# Reshaping a minibinder against a Lactobacillus oxidoreductase

The surface this binder covers has two parts: a stretch of helices and, beside it, a beta strand whose backbone is available for pairing. It belongs to an SDR family NAD(P)-dependent oxidoreductase from Lactobacillus delbrueckii. The 87-residue minibinder meets it with helices, a loop and a strand of its own.

Target sequence: MAGYEVSALQSAYSVSKFGIRGLTQAAAKELAVDKITVNAYNPGIVRTKMRDAIDKKIAKIKHETITQQQANCLKEIALGREAKPSYVAEVVAWFASSGAGYVTGQSLQVDDGMRFH

Starting binder: SPFPDYSLEESIRLVRDMGENFRRRSPEELAYNFELMEDLIKQRPTADQKLDIAEMAARVGEEIQLALSGDPGAVEYVVIQRHGPPQ

All structures and binding effects here are computed, not measured, and may be mistaken. Each step makes one or more substitutions in the parent sequence, meaning the best design so far.

## Step 1: A47H/G73K/V75T/R82F

Binder Ala47 and Arg82 touch target Asp34 and Ile36, respectively, while binder Gly73 and Val75 hydrogen-bond to target Asn42 through their backbones. With all four replaced, computed binding falls sharply.

The variant cannot be placed reliably on the target. Larger side chains at 47 and 73 may crowd the interface, but no single substitution can be blamed.

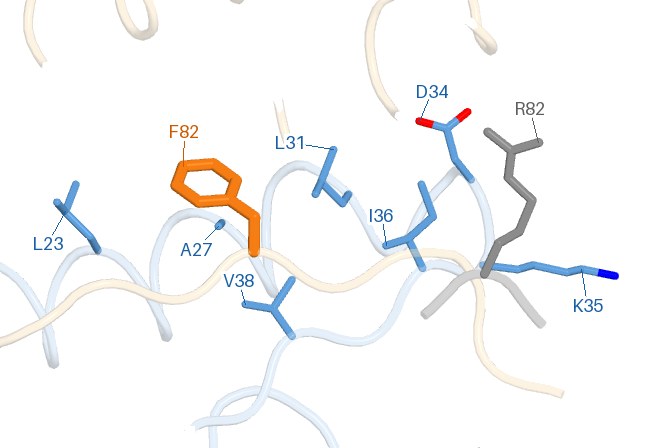
R82F overlaid on the parent's pose near target Leu31, Asp34 and Ile36, with the old side chain gray, the new one orange and target residues blue. Each close-up shows one of several predicted models, with close polar atoms joined by dashes; only those that persist from model to model count as bonds in the text.

## Step 2: A74K

Binder Ala74, in the loop, makes a backbone hydrogen bond to target Asn42. Lysine here is predicted to be harmless but no better, so the parent sequence stays.

The bond survives, probably because it does not depend on the side chain. Contacts shift elsewhere, including new ones to target Ser11, without net benefit.

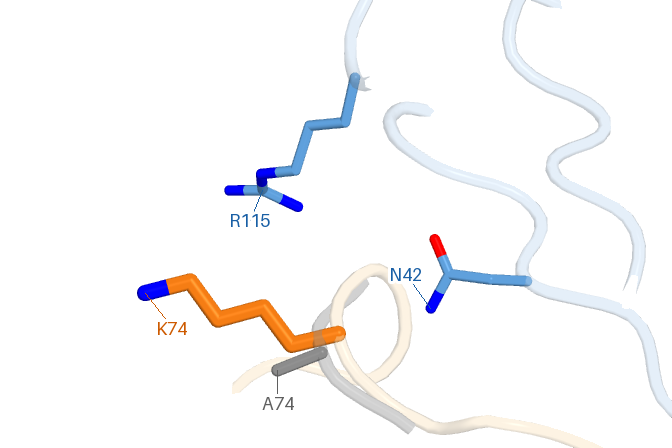
A74K with target Asn42 and Arg115.

## Step 3: L51K

Leu51, on the binder's third helix, rests against target Ile36. Changing it to lysine brings a large predicted loss.

No dependable binding arrangement emerges. A likely reason is that a charged group now occupies a hydrophobic contact, where shedding its water is costly.

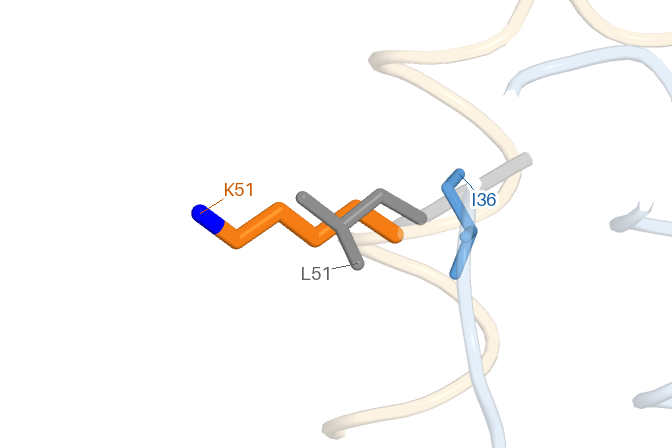
L51K overlaid on the parent's pose beside target Ile36.

## Step 4: I41F/A47K/P72N/Y77F

Binder Ile41 grazes target Glu30, Ala47 meets target Asp34, and Pro72 touches target Met50 and Ile54. Binder Tyr77 pairs its backbone with target Tyr41 and lies against that residue and Pro43. The combination is predicted to be very harmful.

Its position on the target is uncertain. Losing proline's rigidity and nonpolar ring could contribute, though the other substitutions are also suspects.

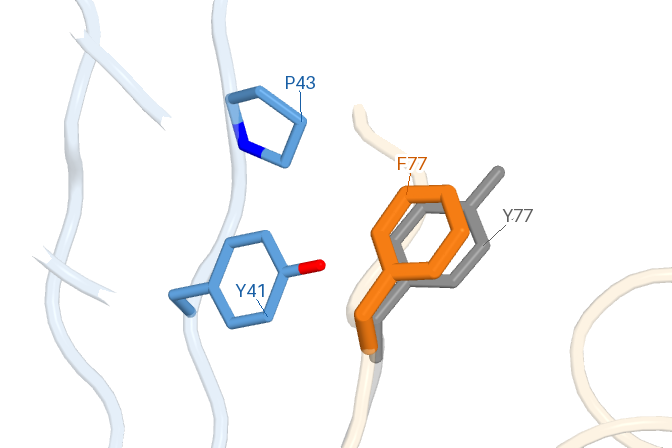
Y77F with target Tyr41 and Pro43.

## Step 5: E28Q/A31V/Q65T/R82E

Binder Glu28 and Ala31 have no consistent target partner, whereas Gln65 touches target Ile20 and Arg82 touches target Ile36. Computed binding goes far down.

There is no trustworthy complex to inspect. One possibility is that glutamate at 82 repels nearby target Asp34; another is that beta-branched valine and threonine unsettle the binder's helices.

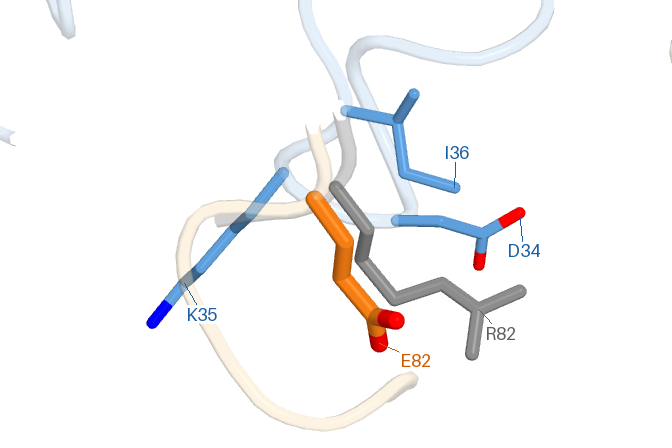
R82E with target Asp34, Lys35 and Ile36.

## Step 6: E28Q/K50L/A54S/Q65N

Binder Glu28 and Gln65 change again, joined by Ala54, which brushes target Leu31, and Lys50, which touches that leucine and forms a salt bridge with target Asp34. The result is a large predicted loss.

The variant finds no convincing placement. Removing the salt bridge is a plausible cause, but this step does not isolate it.

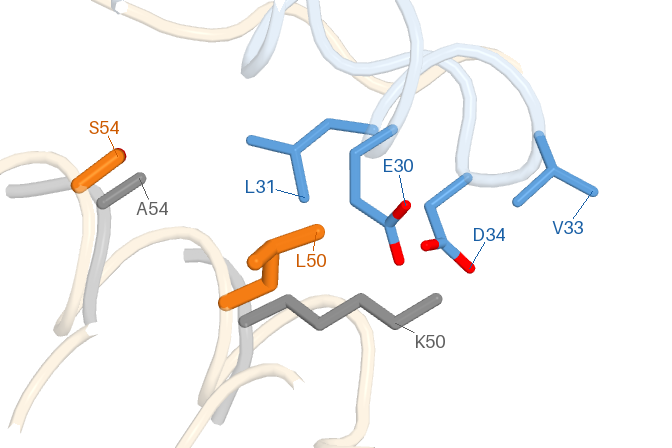
K50L and A54S overlaid on the parent's pose near target Glu30, Leu31 and Asp34.

## Step 7: Q65L

Gln65, on the binder's third helix, touches target Ile20. With leucine in its place, computed binding rises sharply, and the variant becomes the parent sequence.

Leu65 keeps target Ile20 and adds Tyr13, Ser16 and Lys17. The binder's second helix also gains contacts, with Leu30, Phe34 and Glu38 reaching target Ala12, Gly19 and Gly22, respectively. Leucine probably suits this patch because an aromatic ring, an isoleucine and the carbon stem of a lysine offer a largely nonpolar surface.

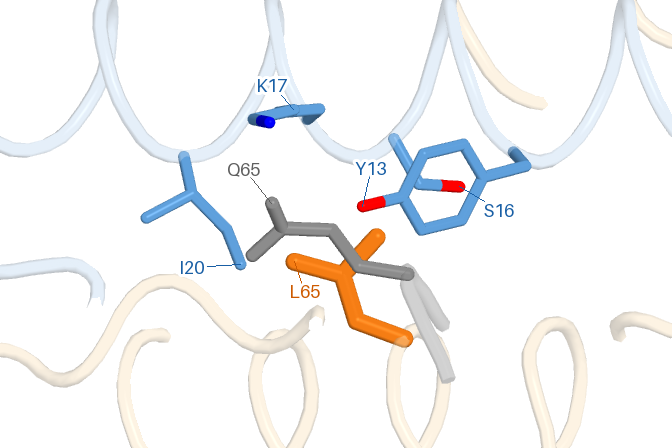
Q65L with target Tyr13, Ser16, Lys17 and Ile20.

## Step 8: V79H

Val79, on the binder's strand, pairs its backbone with target Asn39 and touches target Tyr41 and Phe95. Histidine is predicted to be very harmful here.

His79 keeps the pairing and Phe95 but trades Tyr41 for target Ala96. The binder's second helix loses contacts with target Ala12, Ser16 and Gly22, suggesting that the larger ring changes how the whole binder sits.

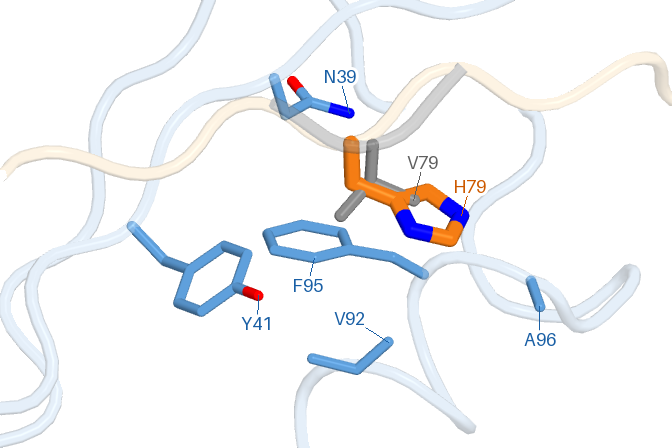
V79H with target Asn39, Tyr41, Phe95 and Ala96.

## Step 9: L30Q

Leu30, on the binder's second helix, leans on target Ala12. Glutamine sends computed binding steeply down.

Gln30 makes no lasting contact, and binder Phe34 and Glu38 lose contacts along the same target helix. New ones near the binder's N-terminus, including a salt bridge from Asp5 to target Lys29, do not compensate. The nonpolar leucine may help keep the second helix seated.

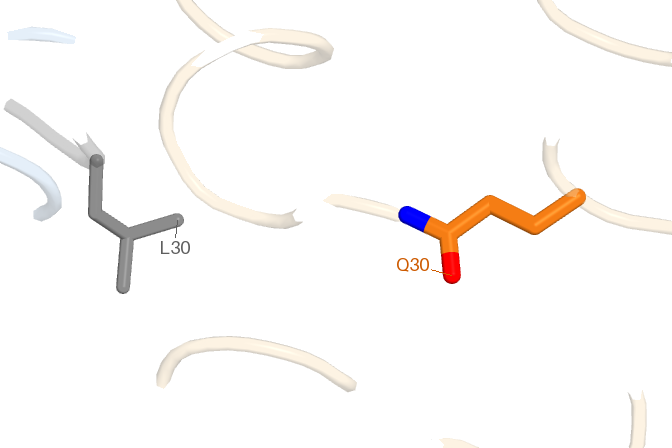
L30Q, with the parent binder overlaid on the variant's pose and no target residue near enough to draw.

## Step 10: L8F/M18I/V79H/H83L

Leu8 and Met18, on the binder's first helix, lack regular target contacts, and Val79 sits as before. Binder His83 pairs its backbone with target Lys35, hydrogen-bonds to Thr37 and the Ser97 backbone, and touches Gly101. Together the substitutions give a predicted gain, and all four enter the parent sequence.

Leu83 gives up the side-chain hydrogen bonds but keeps the pairing, nestling against target Lys35, Thr37 and Gly101. Binder Phe34 gains target Ile20, while Phe8 and Ile18 stay off the interface. His79 makes the same contacts as in step 8, so its companions apparently offset or remove its cost. Which of them does so is unresolved.

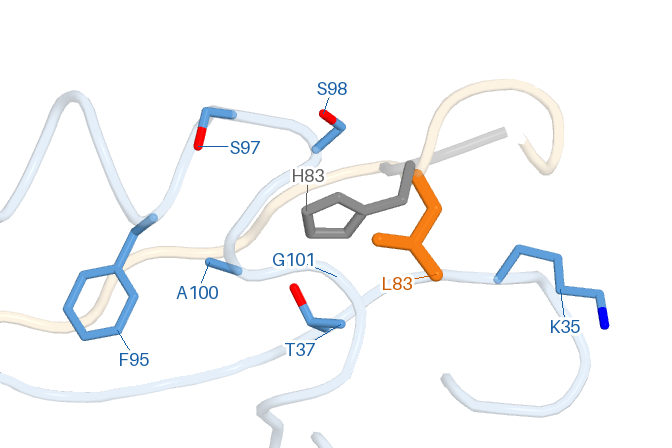
H83L with target Lys35, Thr37, Ser97 and Gly101.

## Step 11: I80L

Ile80, on the binder's strand, touches target Val38. Leucine leaves computed binding about level and is not carried forward.

Leu80 meets the same valine, suggesting that either hydrophobic shape will serve.

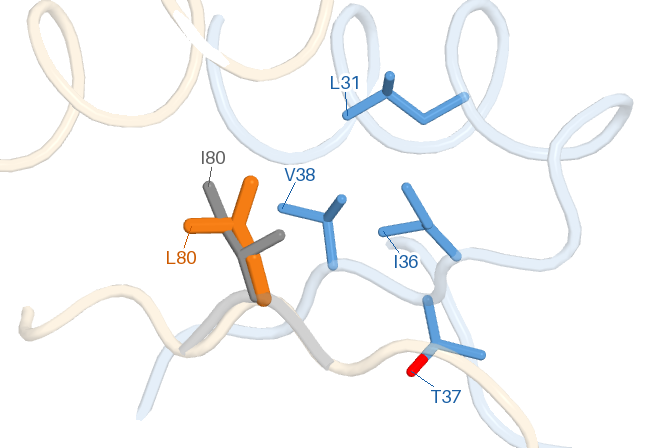
I80L with target Leu31, Ile36, Thr37 and Val38.

## Step 12: R59E

Arg59, on the binder's third helix, has no persistent contact with the target. Reversing its charge produces a large predicted loss.

Glu59 has no target partner either, so the contacts do not explain this result. An effect on the binder's own fold or charge balance is possible.

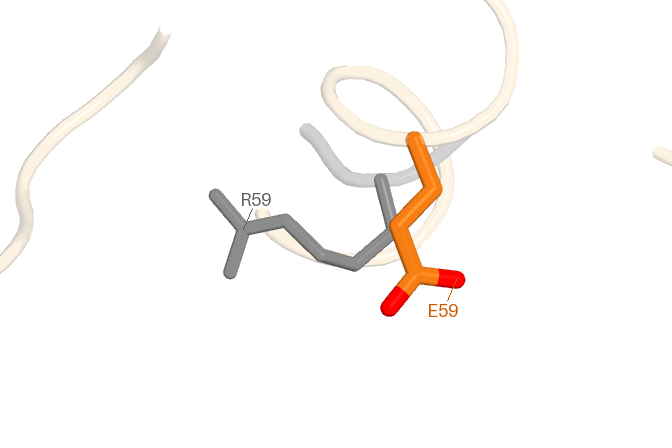
R59E, with no target residue near enough to draw.

## Step 13: K50L

In the current parent sequence, binder Lys50 lies against target Glu30 and forms a salt bridge with it. Computed binding drops heavily with leucine.

The bound arrangement becomes uncertain. This time the substitution stands alone, supporting the idea that the acidic patch around target Glu30 and Asp34 favors a positive partner.

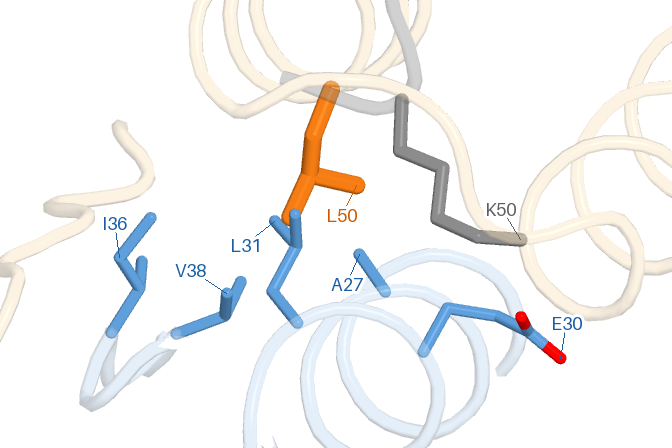
K50L overlaid on the parent's pose near target Glu30, Leu31 and Ile36.

## Step 14: P27L/A31Y/K50E/G73T

Binder Pro27 touches target Ser11 and Ala12, and Lys50 bridges to target Glu30. Binder Ala31 only skims target Val15, as Gly73 does target Asn42, Pro43 and Gly44. This set is predicted to be strongly harmful.

No reliable complex results. Glutamate at 50 would face another negative charge, a plausible problem, though added bulk at the other sites may also matter.

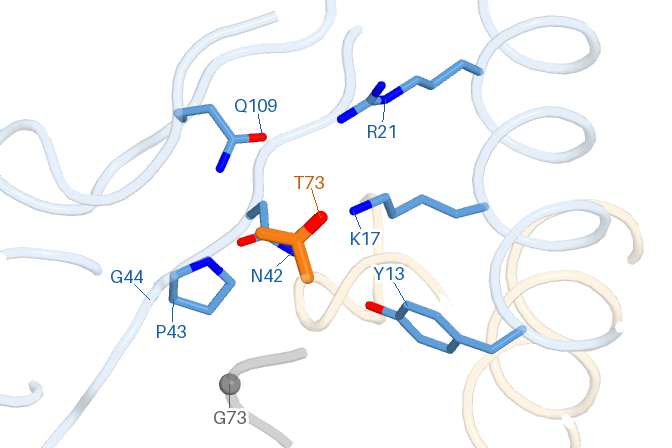
G73T overlaid on the parent's pose near target Asn42, Pro43 and Gly44.

## Step 15: K42R/A58L/A74S/H79V

Binder Lys42 touches target Glu30, Ala58 lightly meets target Ile20 and Leu23, and Ala74 now contacts and hydrogen-bonds to target Tyr13. Binder His79 rests on target Phe95 and Ala96. A large predicted loss follows their replacement.

Leu58 settles against target Leu23 and Val79 regains target Tyr41, but Arg42 lets go of Glu30 and Ser74 loses Tyr13. Binder Phe34, Glu38 and Asp71 also shed contacts. These scattered losses may outweigh the gains, and the return to valine cannot be judged separately.

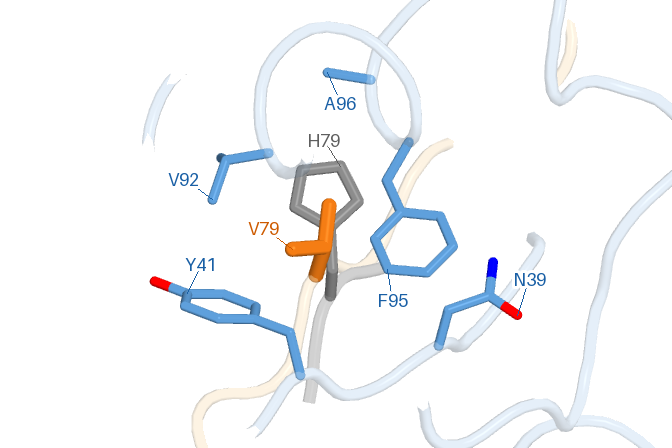
H79V with target Asn39, Tyr41, Phe95 and Ala96.

## Step 16: H79G

Binder His79 pairs with target Asn39 and lays its ring against target Phe95 and Ala96. With glycine, computed binding goes down substantially.

The backbone pairing remains, but the side-chain contacts vanish, and binder Leu51, Asp71 and Gln81 each lose an interaction. Glycine probably leaves this nonpolar patch uncovered and makes the strand more flexible.

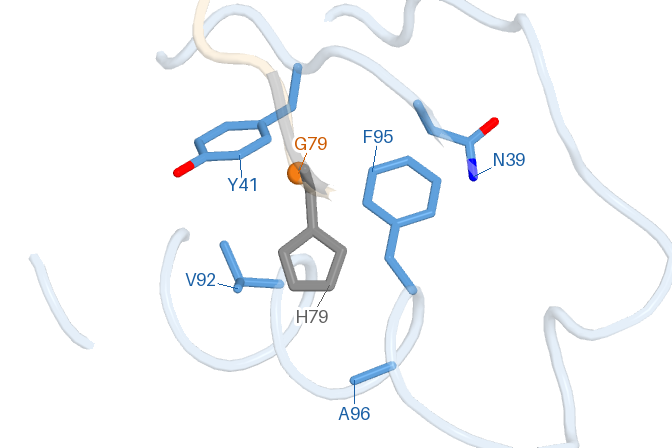
H79G with target Asn39, Tyr41, Phe95 and Ala96.

## The resulting design: L8F/M18I/Q65L/V79H/H83L

The best design combines the substitutions of steps 7 and 10. It shows a large predicted gain over the start, and its interface is modelled with confidence.

Final binder: SPFPDYSFEESIRLVRDIGENFRRRSPEELAYNFELMEDLIKQRPTADQKLDIAEMAARVGEEILLALSGDPGAVEYVHIQRLGPPQ

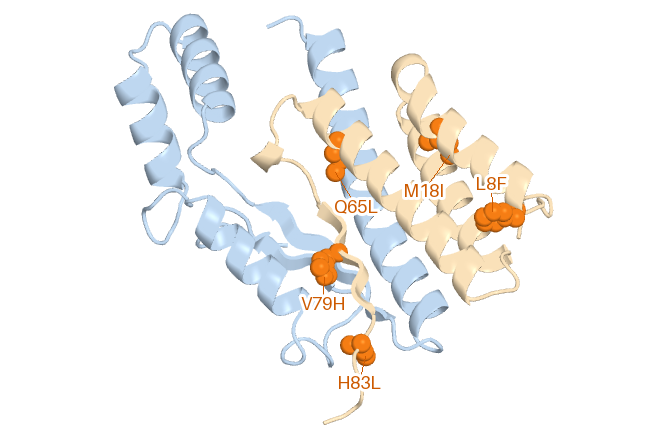
The whole final complex, with the target pale blue, the binder pale orange and side chains that differ from the start as orange spheres.

## What this target wants

Along the target's helical face, the predictions favor nonpolar side chains. The clearest case is binder Leu65 against target Tyr13 and Ile20, supported by binder Leu30 against target Ala12. Farther along, they favor a hydrophobic residue at binder position 51, beside target Leu31 and Ile36, and a positive charge at 50, facing target Glu30.

Along the target's strand, the modelled interface rests on backbone pairing from binder positions 77, 79, 81 and 83. Position 80 accepts isoleucine or leucine. Position 79 appears to need a side chain covering target Phe95, although histidine is favored only as part of the combination with Phe8, Ile18 and Leu83.

The predictions argue against glutamine at binder position 30, lysine at 51, glycine at 79 and removing the charge at 50. They also disfavor reversing the charge of binder Arg59, even though it has no regular partner on the target.